Side-chain edits in a nanobody against a Halopiger protein

The target is the halobacterial output domain-containing protein from Halopiger.

Target sequence (possibly a single domain of the protein): MEYEIDTDESASIAVVRALAAYTEARPEELDPLYNVIDPEALANLIDESKVAVRVEFEYCGYDVAIDAEKVYVDENVE

Starting nanobody, numbered sequentially along the chain: QVQLQESGGGLVQAGESLRLSCAASGGTDSIKIMGWFRQAPGKEREFVASITRSGIILYAMDFVKGRFTISRDNSKNTLYLQMNSLKPEDTAVYYCAAGDAPFFRSRASSIDYWGQGTQVTVSS

Folding the sequences together gives this model.
């Protein structure tokens, strides 16, 4: 599943929204993102990086990837 | 006190693969993140990829998917970089890096330890 990040949407908010949409859950039902990754550090890295980067981590039992344009959510393969 | 030792470099032809290893020893409990940088002749050292103890991975986009994969074995304190489909422009000295920060950046301010480097040379 791919979620397109809006131009004024922070990366950390986009991750939570992508997961909520993928799992058909409300955002407040998800495990807090800060338990997995510093949301402010993630947003700053994606929004402020001069070099384009991709971050990959596990969140809510799914494999999550994010770059400046999209959030990707896939089932954890292992 | 932390020491980083790279291995696995060498001379290969374009399209071949190499797997780099970096063994960490000494006071490794202080290490929260490990990663790879590379430096080609006449160029600045550039970030390639990093991985935290908890499994958060960061790639520079030029190396994302299909060619390079970072991983670590926490039980052996060993970092790996699998490099597939190598190109002559991948020729560089590859450095292992370690530190106590959530992310590495292209500059070294958050990096506490460096390896000596291992040469990767890709001929056409």
């Amino acid at each position: 599943m791919e979620y397109e990040i809006d131009t004024d949407e922070s990366a950390s908010i986009a991750v939570v929204r992508a997961l909520a949409a993928y799992t058909e859950a409300r955002p407040e039902e998800l495990d807090p993102l800060y338990n997995v990754i510093d949301p402010e550090a993630l947003a700053n890295l994606i929004d402020e990086s001069k070099v384009a980067v991709r971050v990959e981590f596990e969140y809510c039992g799914y494999d999550v990837a994010i770059d400046a344009e999209k959030v990707y959510v896939d089932e954890n393969v292992e | 006190q932390v020491q980083l030792q790279e291995s696995g470099g060498g001379l290969v032809q374009a399209g071949e693969s190499l797997r780099l290893s970096c063994a960490a020893s000494g006071g490794t409990d202080s290490i929260k993140i490990m990663g790879w940088f590379r430096q080609a002749p006449g160029k600045e050292r550039e970030f390639v990829a990093s991985i935290t103890r908890s499994g958060i991975i960061l790639y520079a986009m030029d190396f994302v998917k299909g060619r390079f994969t970072i991983s670590r074995d926490n039980s052996k304190n060993t970092l790996y970089l699998q490099m597939n489909s190598l190109k002559p422009e991948d020729t560089a000295v590859y450095y292992c890096a370690a530190g106590d920060a959530p992310f590495f950046r292209s500059r070294a301010s958050s990096i506490d330890y460096w390896g000596q480097g291992t040469q990767v040379t890709v001929s056409s």

All structures and effects on binding described here are computed predictions, not measurements.

Design 1, I56T + L58D, ranks far lower than the reference, which is the best design so far and initially the starting nanobody. In the reference's CDR2 loop, Ile56 rests against target Ile37 and Phe57, and Leu58 against target Leu45, Val53 and Val55. The variant cannot be placed reliably on the target. Polar side chains probably suit this hydrophobic surface poorly, although either edit could be responsible.

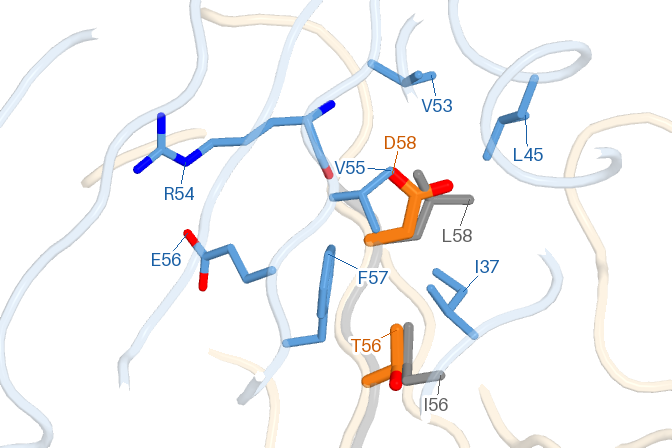
I56T + L58D is overlaid on the reference pose near target Ile37, Leu45, Val53, Val55 and Phe57, with old side chains gray, new ones orange and target residues blue. Each close-up shows one of several predicted models, with close polar atoms joined by dashes; some don't hold up in repeat predictions, and the text doesn't count them.

Design 2, I56Y + I57L, also ranks far lower, and its binding mode is uncertain. Tyrosine may be too bulky for the space beside target Ile37 and Phe57. Binder Ile57 hydrogen-bonds to target Glu56 backbone to backbone, and leucine, lacking a branch at the beta carbon, may favor that extended conformation less.

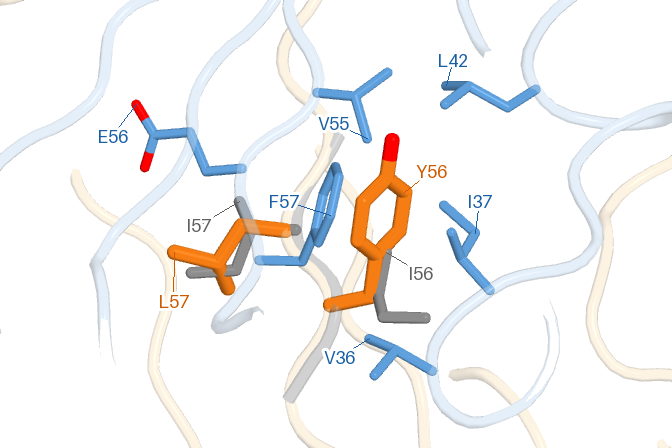
I56Y + I57L, superposed on the reference pose, is shown with target Ile37, Glu56 and Phe57.

In design 3, I56M alone is predicted to destabilize the complex severely. Methionine is hydrophobic and close to isoleucine in size, yet no dependable arrangement replaces the packing on target Ile37 and Phe57. The site appears to select for shape as well as nonpolar character.

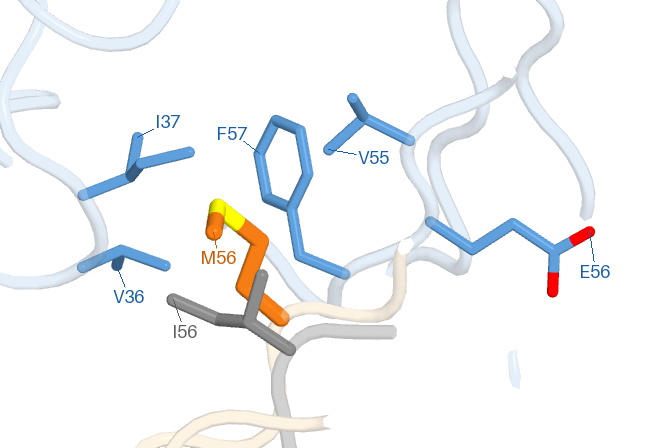
I56M is shown with target Val36, Ile37 and Phe57.

Design 4 combines I57L + Y59I and ranks lower. In the reference, binder Tyr59 makes a backbone hydrogen bond with target Arg54 and lies against target Glu56, so both edited residues pair with the same target strand. The new side chains could in principle keep the backbone bonds, but the modelled complex is too uncertain to show what changes.

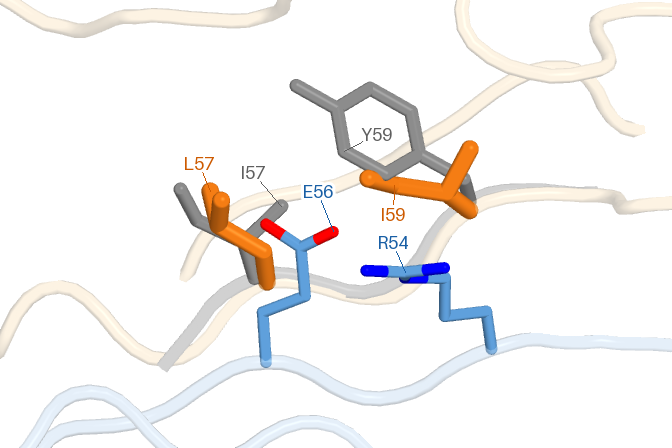
I57L + Y59I is shown with target Arg54 and Glu56.

With I57F + Y59S, design 5 ranks far lower and has no well-defined position on the target. Serine is too short to cover target Glu56 as the tyrosine does, while phenylalanine adds bulk beside the paired backbones. Their effects cannot be separated.

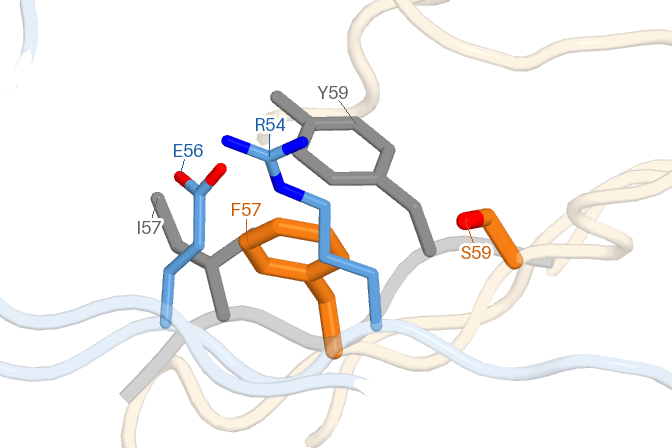
I57F + Y59S is shown beside target Arg54 and Glu56.

Design 6, I57D, is predicted to destabilize the complex strongly, leaving the docking unresolved. Aspartate is a poor strand former, and it would bring a negative charge next to target Glu56, the backbone partner of binder Ile57. Either property could account for the result.

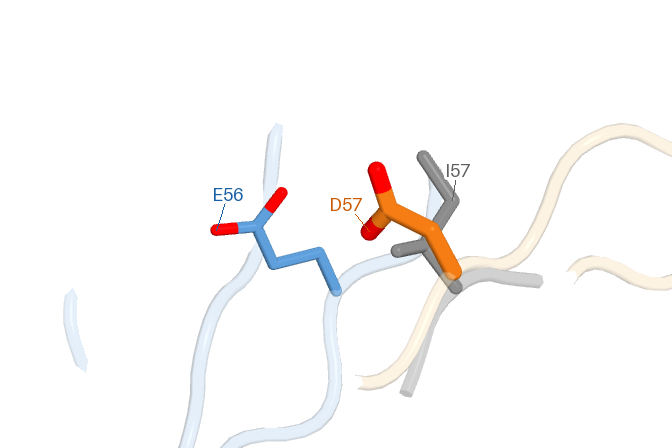
I57D is overlaid on the reference pose next to target Glu56.

For design 7, I56F + L58M, the ranking is again far lower, and no trustworthy placement emerges. Both side chains remain hydrophobic, but a rigid ring and a flexible chain replace the branched residues that meet target Ile37, Phe57, Leu45, Val53 and Val55. A poorer steric fit is a plausible cause.

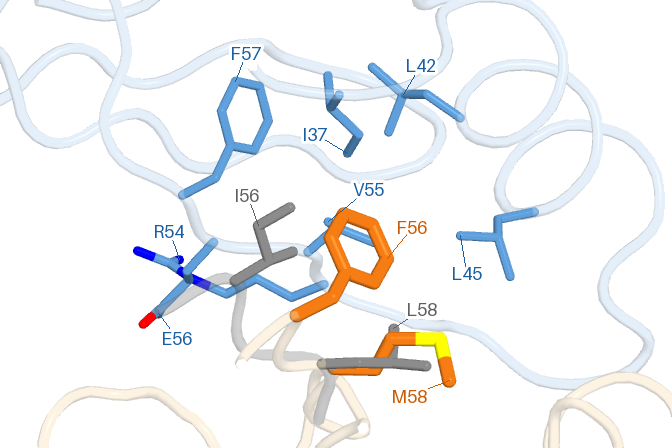
I56F + L58M is shown with target Ile37, Leu45, Val55 and Phe57.

Design 8, L58P + Y59G, ranks lower, with its orientation on the target in doubt. Proline restricts the backbone and lacks an amide hydrogen, while glycine adds flexibility and removes the ring that lies on target Glu56. Both are likely to disturb strand pairing. The starting nanobody remains the reference.

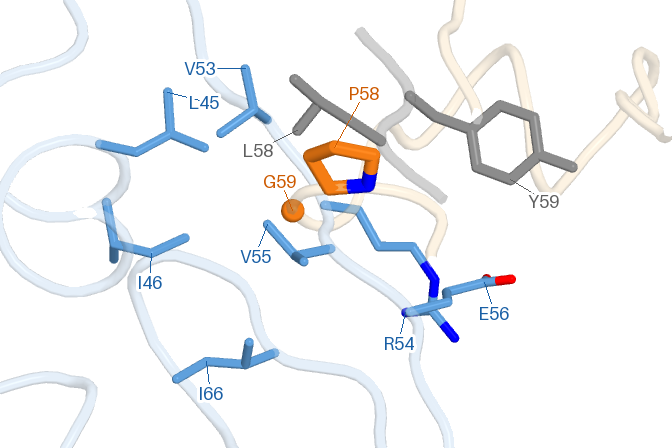
L58P + Y59G, placed on the reference pose, is shown with target Leu45, Val53, Arg54, Val55 and Glu56.

Design 9 carries R107A, which is predicted to stabilize the complex, and it becomes the reference. Neither arginine nor alanine at this CDR3 position touches the target consistently, so the contacts do not explain the gain. An indirect effect on the loop's conformation is possible.

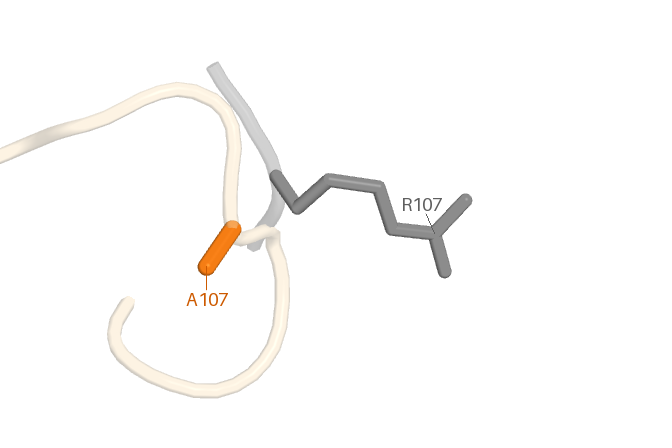
R107A is shown with no target residue near enough to be drawn.

Design 10, G55H + Y59L, ranks level with the reference and is not retained. Binder His55, like the glycine it replaces, only grazes target Glu56. Binder Leu59 keeps the backbone bond to target Arg54 and leans on that residue instead of Glu56, while binder Arg105 loses contact with target Leu45. An aromatic ring at position 59 thus seems dispensable, at least alongside His55.

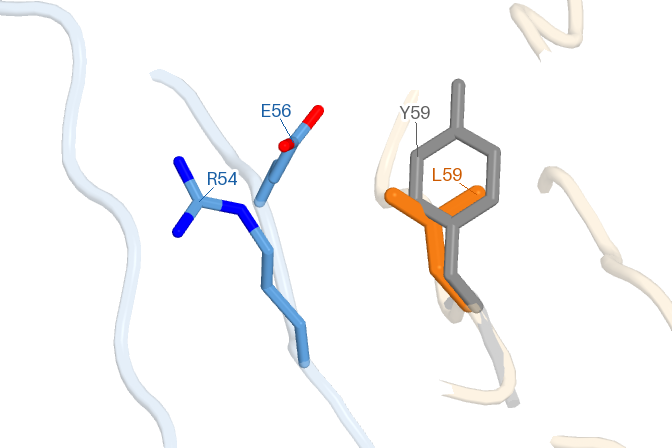
Y59L is shown with target Arg54 and Glu56.

In design 11, I56K + F103L is predicted to destabilize the complex greatly, and no reliable binding geometry is found. Lysine would bring a charge to the nonpolar site of binder Ile56. Phe103 in CDR3 covers target Ile37, Ala41 and Leu45 in the starting complex, and leucine offers less surface there. Given the earlier result for I56M, the lysine alone might suffice to cause the drop.

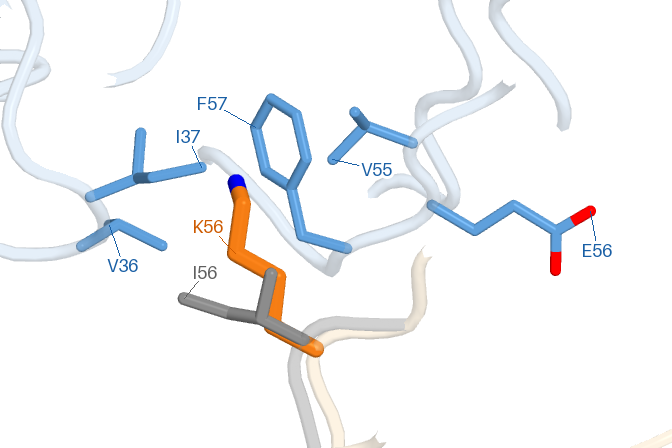
I56K is superposed on the reference pose near target Val36, Ile37 and Phe57.

Design 12, I57K + L58I, ranks higher and becomes the reference, with R107A retained. Binder Lys57 preserves the backbone bond to target Glu56. Binder Leu58 meets target Leu45 and Val53 in the previous reference, whereas Ile58 also reaches Val55; binder Arg105 loses its contact with Leu45. Beta-branched isoleucine suits a strand and may fit this surface more closely. Lysine could complement the acidic target, but no salt bridge is seen and its own contribution is unknown.

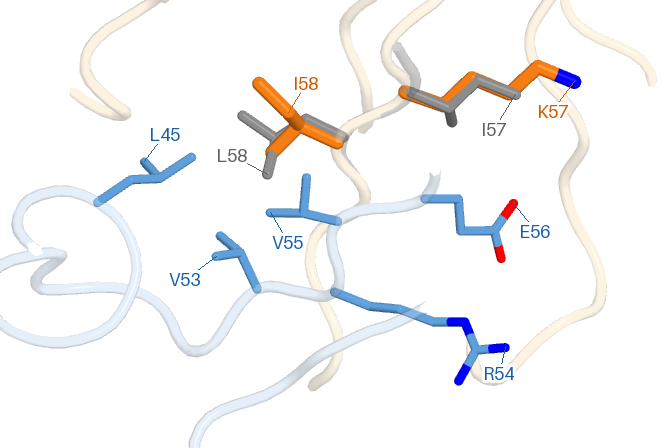
I57K + L58I is shown with target Leu45, Val53, Val55 and Glu56.

Design 13 adds F104L + S106V, a pair predicted to stabilize the complex further, and replaces the reference. Binder Phe104 only brushes target Leu45, but Leu104 sits against Ile37 and against Ala41 and Leu45 on the target helix. Binder Phe103 gives up its contacts with Ile37 and Ala41. Binder Val106 keeps the serine's contact with target Val51 and extends to Leu45. The rearranged CDR3 plausibly covers the hydrophobic patch better, though neither edit is tested alone.

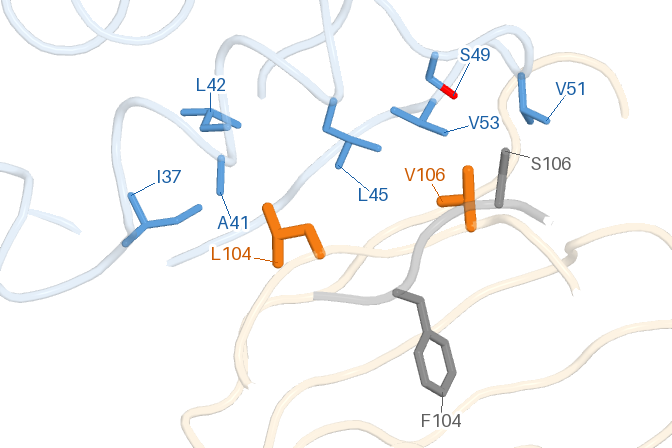
F104L + S106V is shown with target Ile37, Ala41, Leu45 and Val51, with the earlier binder overlaid on the new pose.

Design 14, the reversion I58L, ranks lower, so isoleucine stays. Binder Leu58 keeps target Leu45 and Val53 but loses Val55. CDR3 also shifts: Phe103 returns to target Ile37 and Ala41, Leu104 leaves Ile37, and Val106 leaves Leu45. This single edit isolates a preference for isoleucine over leucine in this background, and suggests that CDR2 packing influences how CDR3 settles.

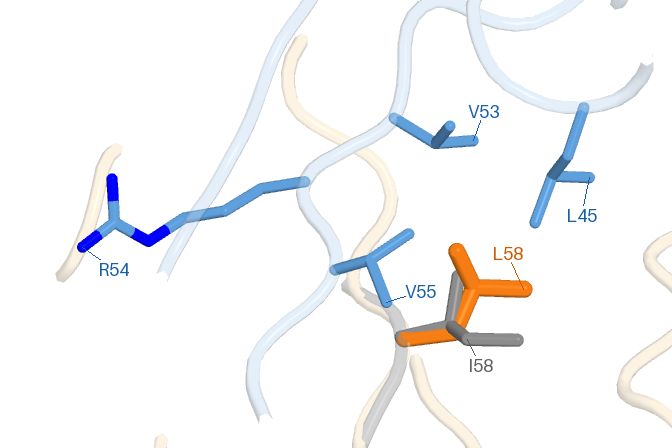
I58L is shown with target Leu45, Val53 and Val55.

Design 15, I56L, ranks far lower and cannot be docked with any certainty. Leucine has the same atoms as isoleucine but branches one carbon farther from the backbone. As with methionine, this suggests that the site beside target Ile37 and Phe57 needs isoleucine's particular shape.

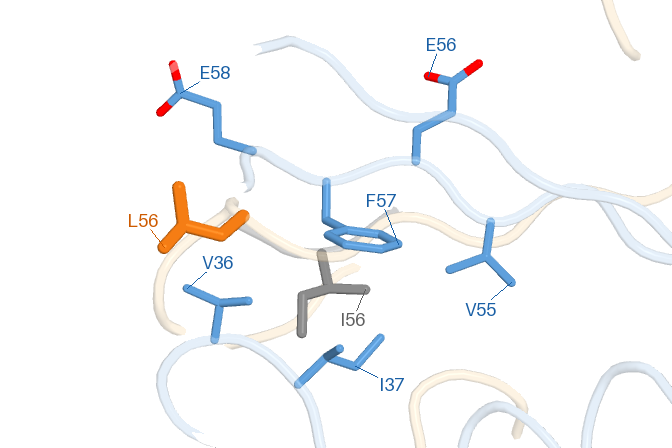
I56L is overlaid on the reference pose near target Val36, Ile37 and Phe57.

S110D leaves the ranking of design 16 essentially unchanged and is not kept. Neither serine nor aspartate at this CDR3 position makes lasting contact with the target, so the added charge probably lies too far away to matter.

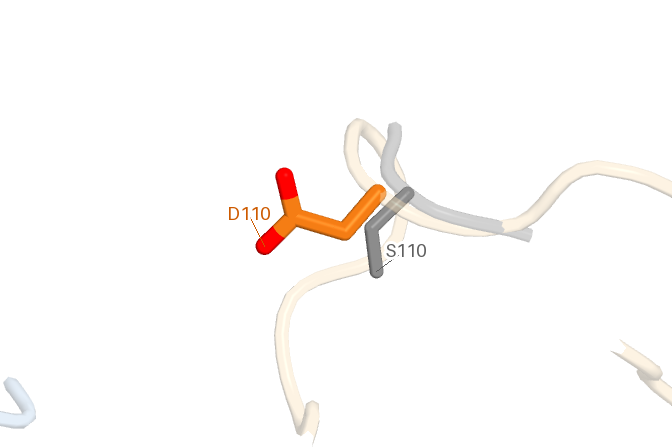
S110D is shown with no target residue within drawing range.

Design 17, D100L, is predicted to have little effect on the stability of the complex and is likewise dropped. This CDR3 position has no persistent target contact before or after the edit, which apparently leaves the new hydrophobic side chain without a partner.

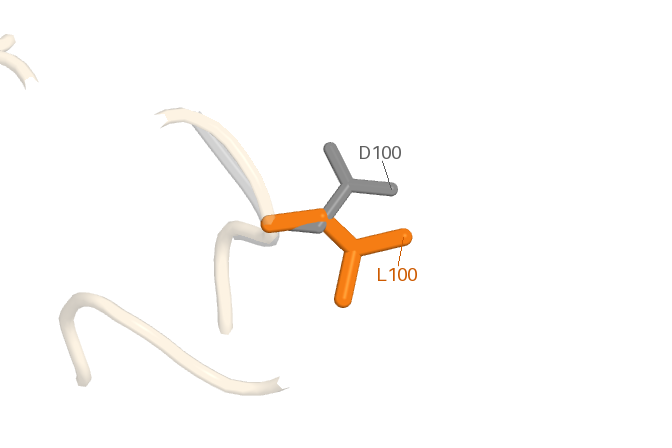
D100L is shown without any target residue close enough to appear.

The best design overall is design 13, carrying I57K + L58I + F104L + S106V + R107A. It ranks far higher than the starting nanobody, and its interface is predicted with confidence.

Final sequence: QVQLQESGGGLVQAGESLRLSCAASGGTDSIKIMGWFRQAPGKEREFVASITRSGIKIYAMDFVKGRFTISRDNSKNTLYLQMNSLKPEDTAVYYCAAGDAPFLRVAASSIDYWGQGTQVTVSS

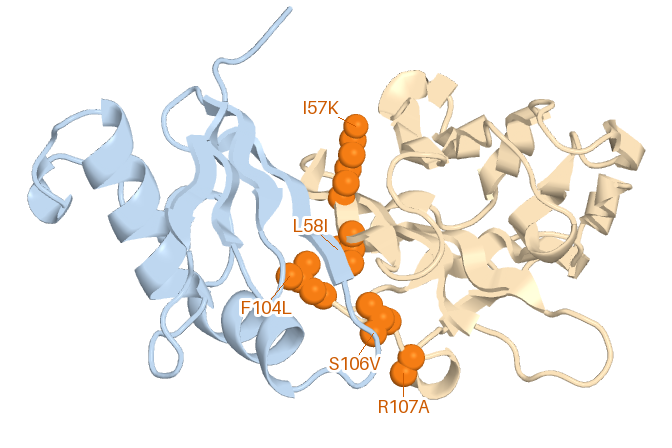
The final complex is shown with the target pale blue, the binder pale orange and the side chains that differ from the start as orange spheres.

The predictions favor a binder that pairs with the target's exposed strand and covers the hydrophobic surface beside it. Binder Lys57, Tyr59 and Met61 make backbone hydrogen bonds to target Glu56, Arg54 and Ala52, respectively. Met61, a framework residue that is never edited, also lies against target Ala52, Val53, Arg54 and Asp67. Position 57 accommodates isoleucine or lysine, and position 59 tyrosine or, alongside G55H, leucine.

For side-chain packing, the predictions favor isoleucine at binder position 56, against target Ile37 and Phe57, and at position 58, against target Leu45, Val53 and Val55. In CDR3 they favor aliphatic Leu104 and Val106 together, covering target Ile37, Ala41, Leu45 and Val51, and alanine over arginine at 107 for reasons the contacts leave open. They argue against replacing Ile56, even with leucine or methionine, and against aspartate at 57. Designs with aspartate or proline at 58, or serine or glycine at 59, also rank lower, although each carries a second edit. The edits at positions 100 and 110, away from the interface, bring no predicted benefit.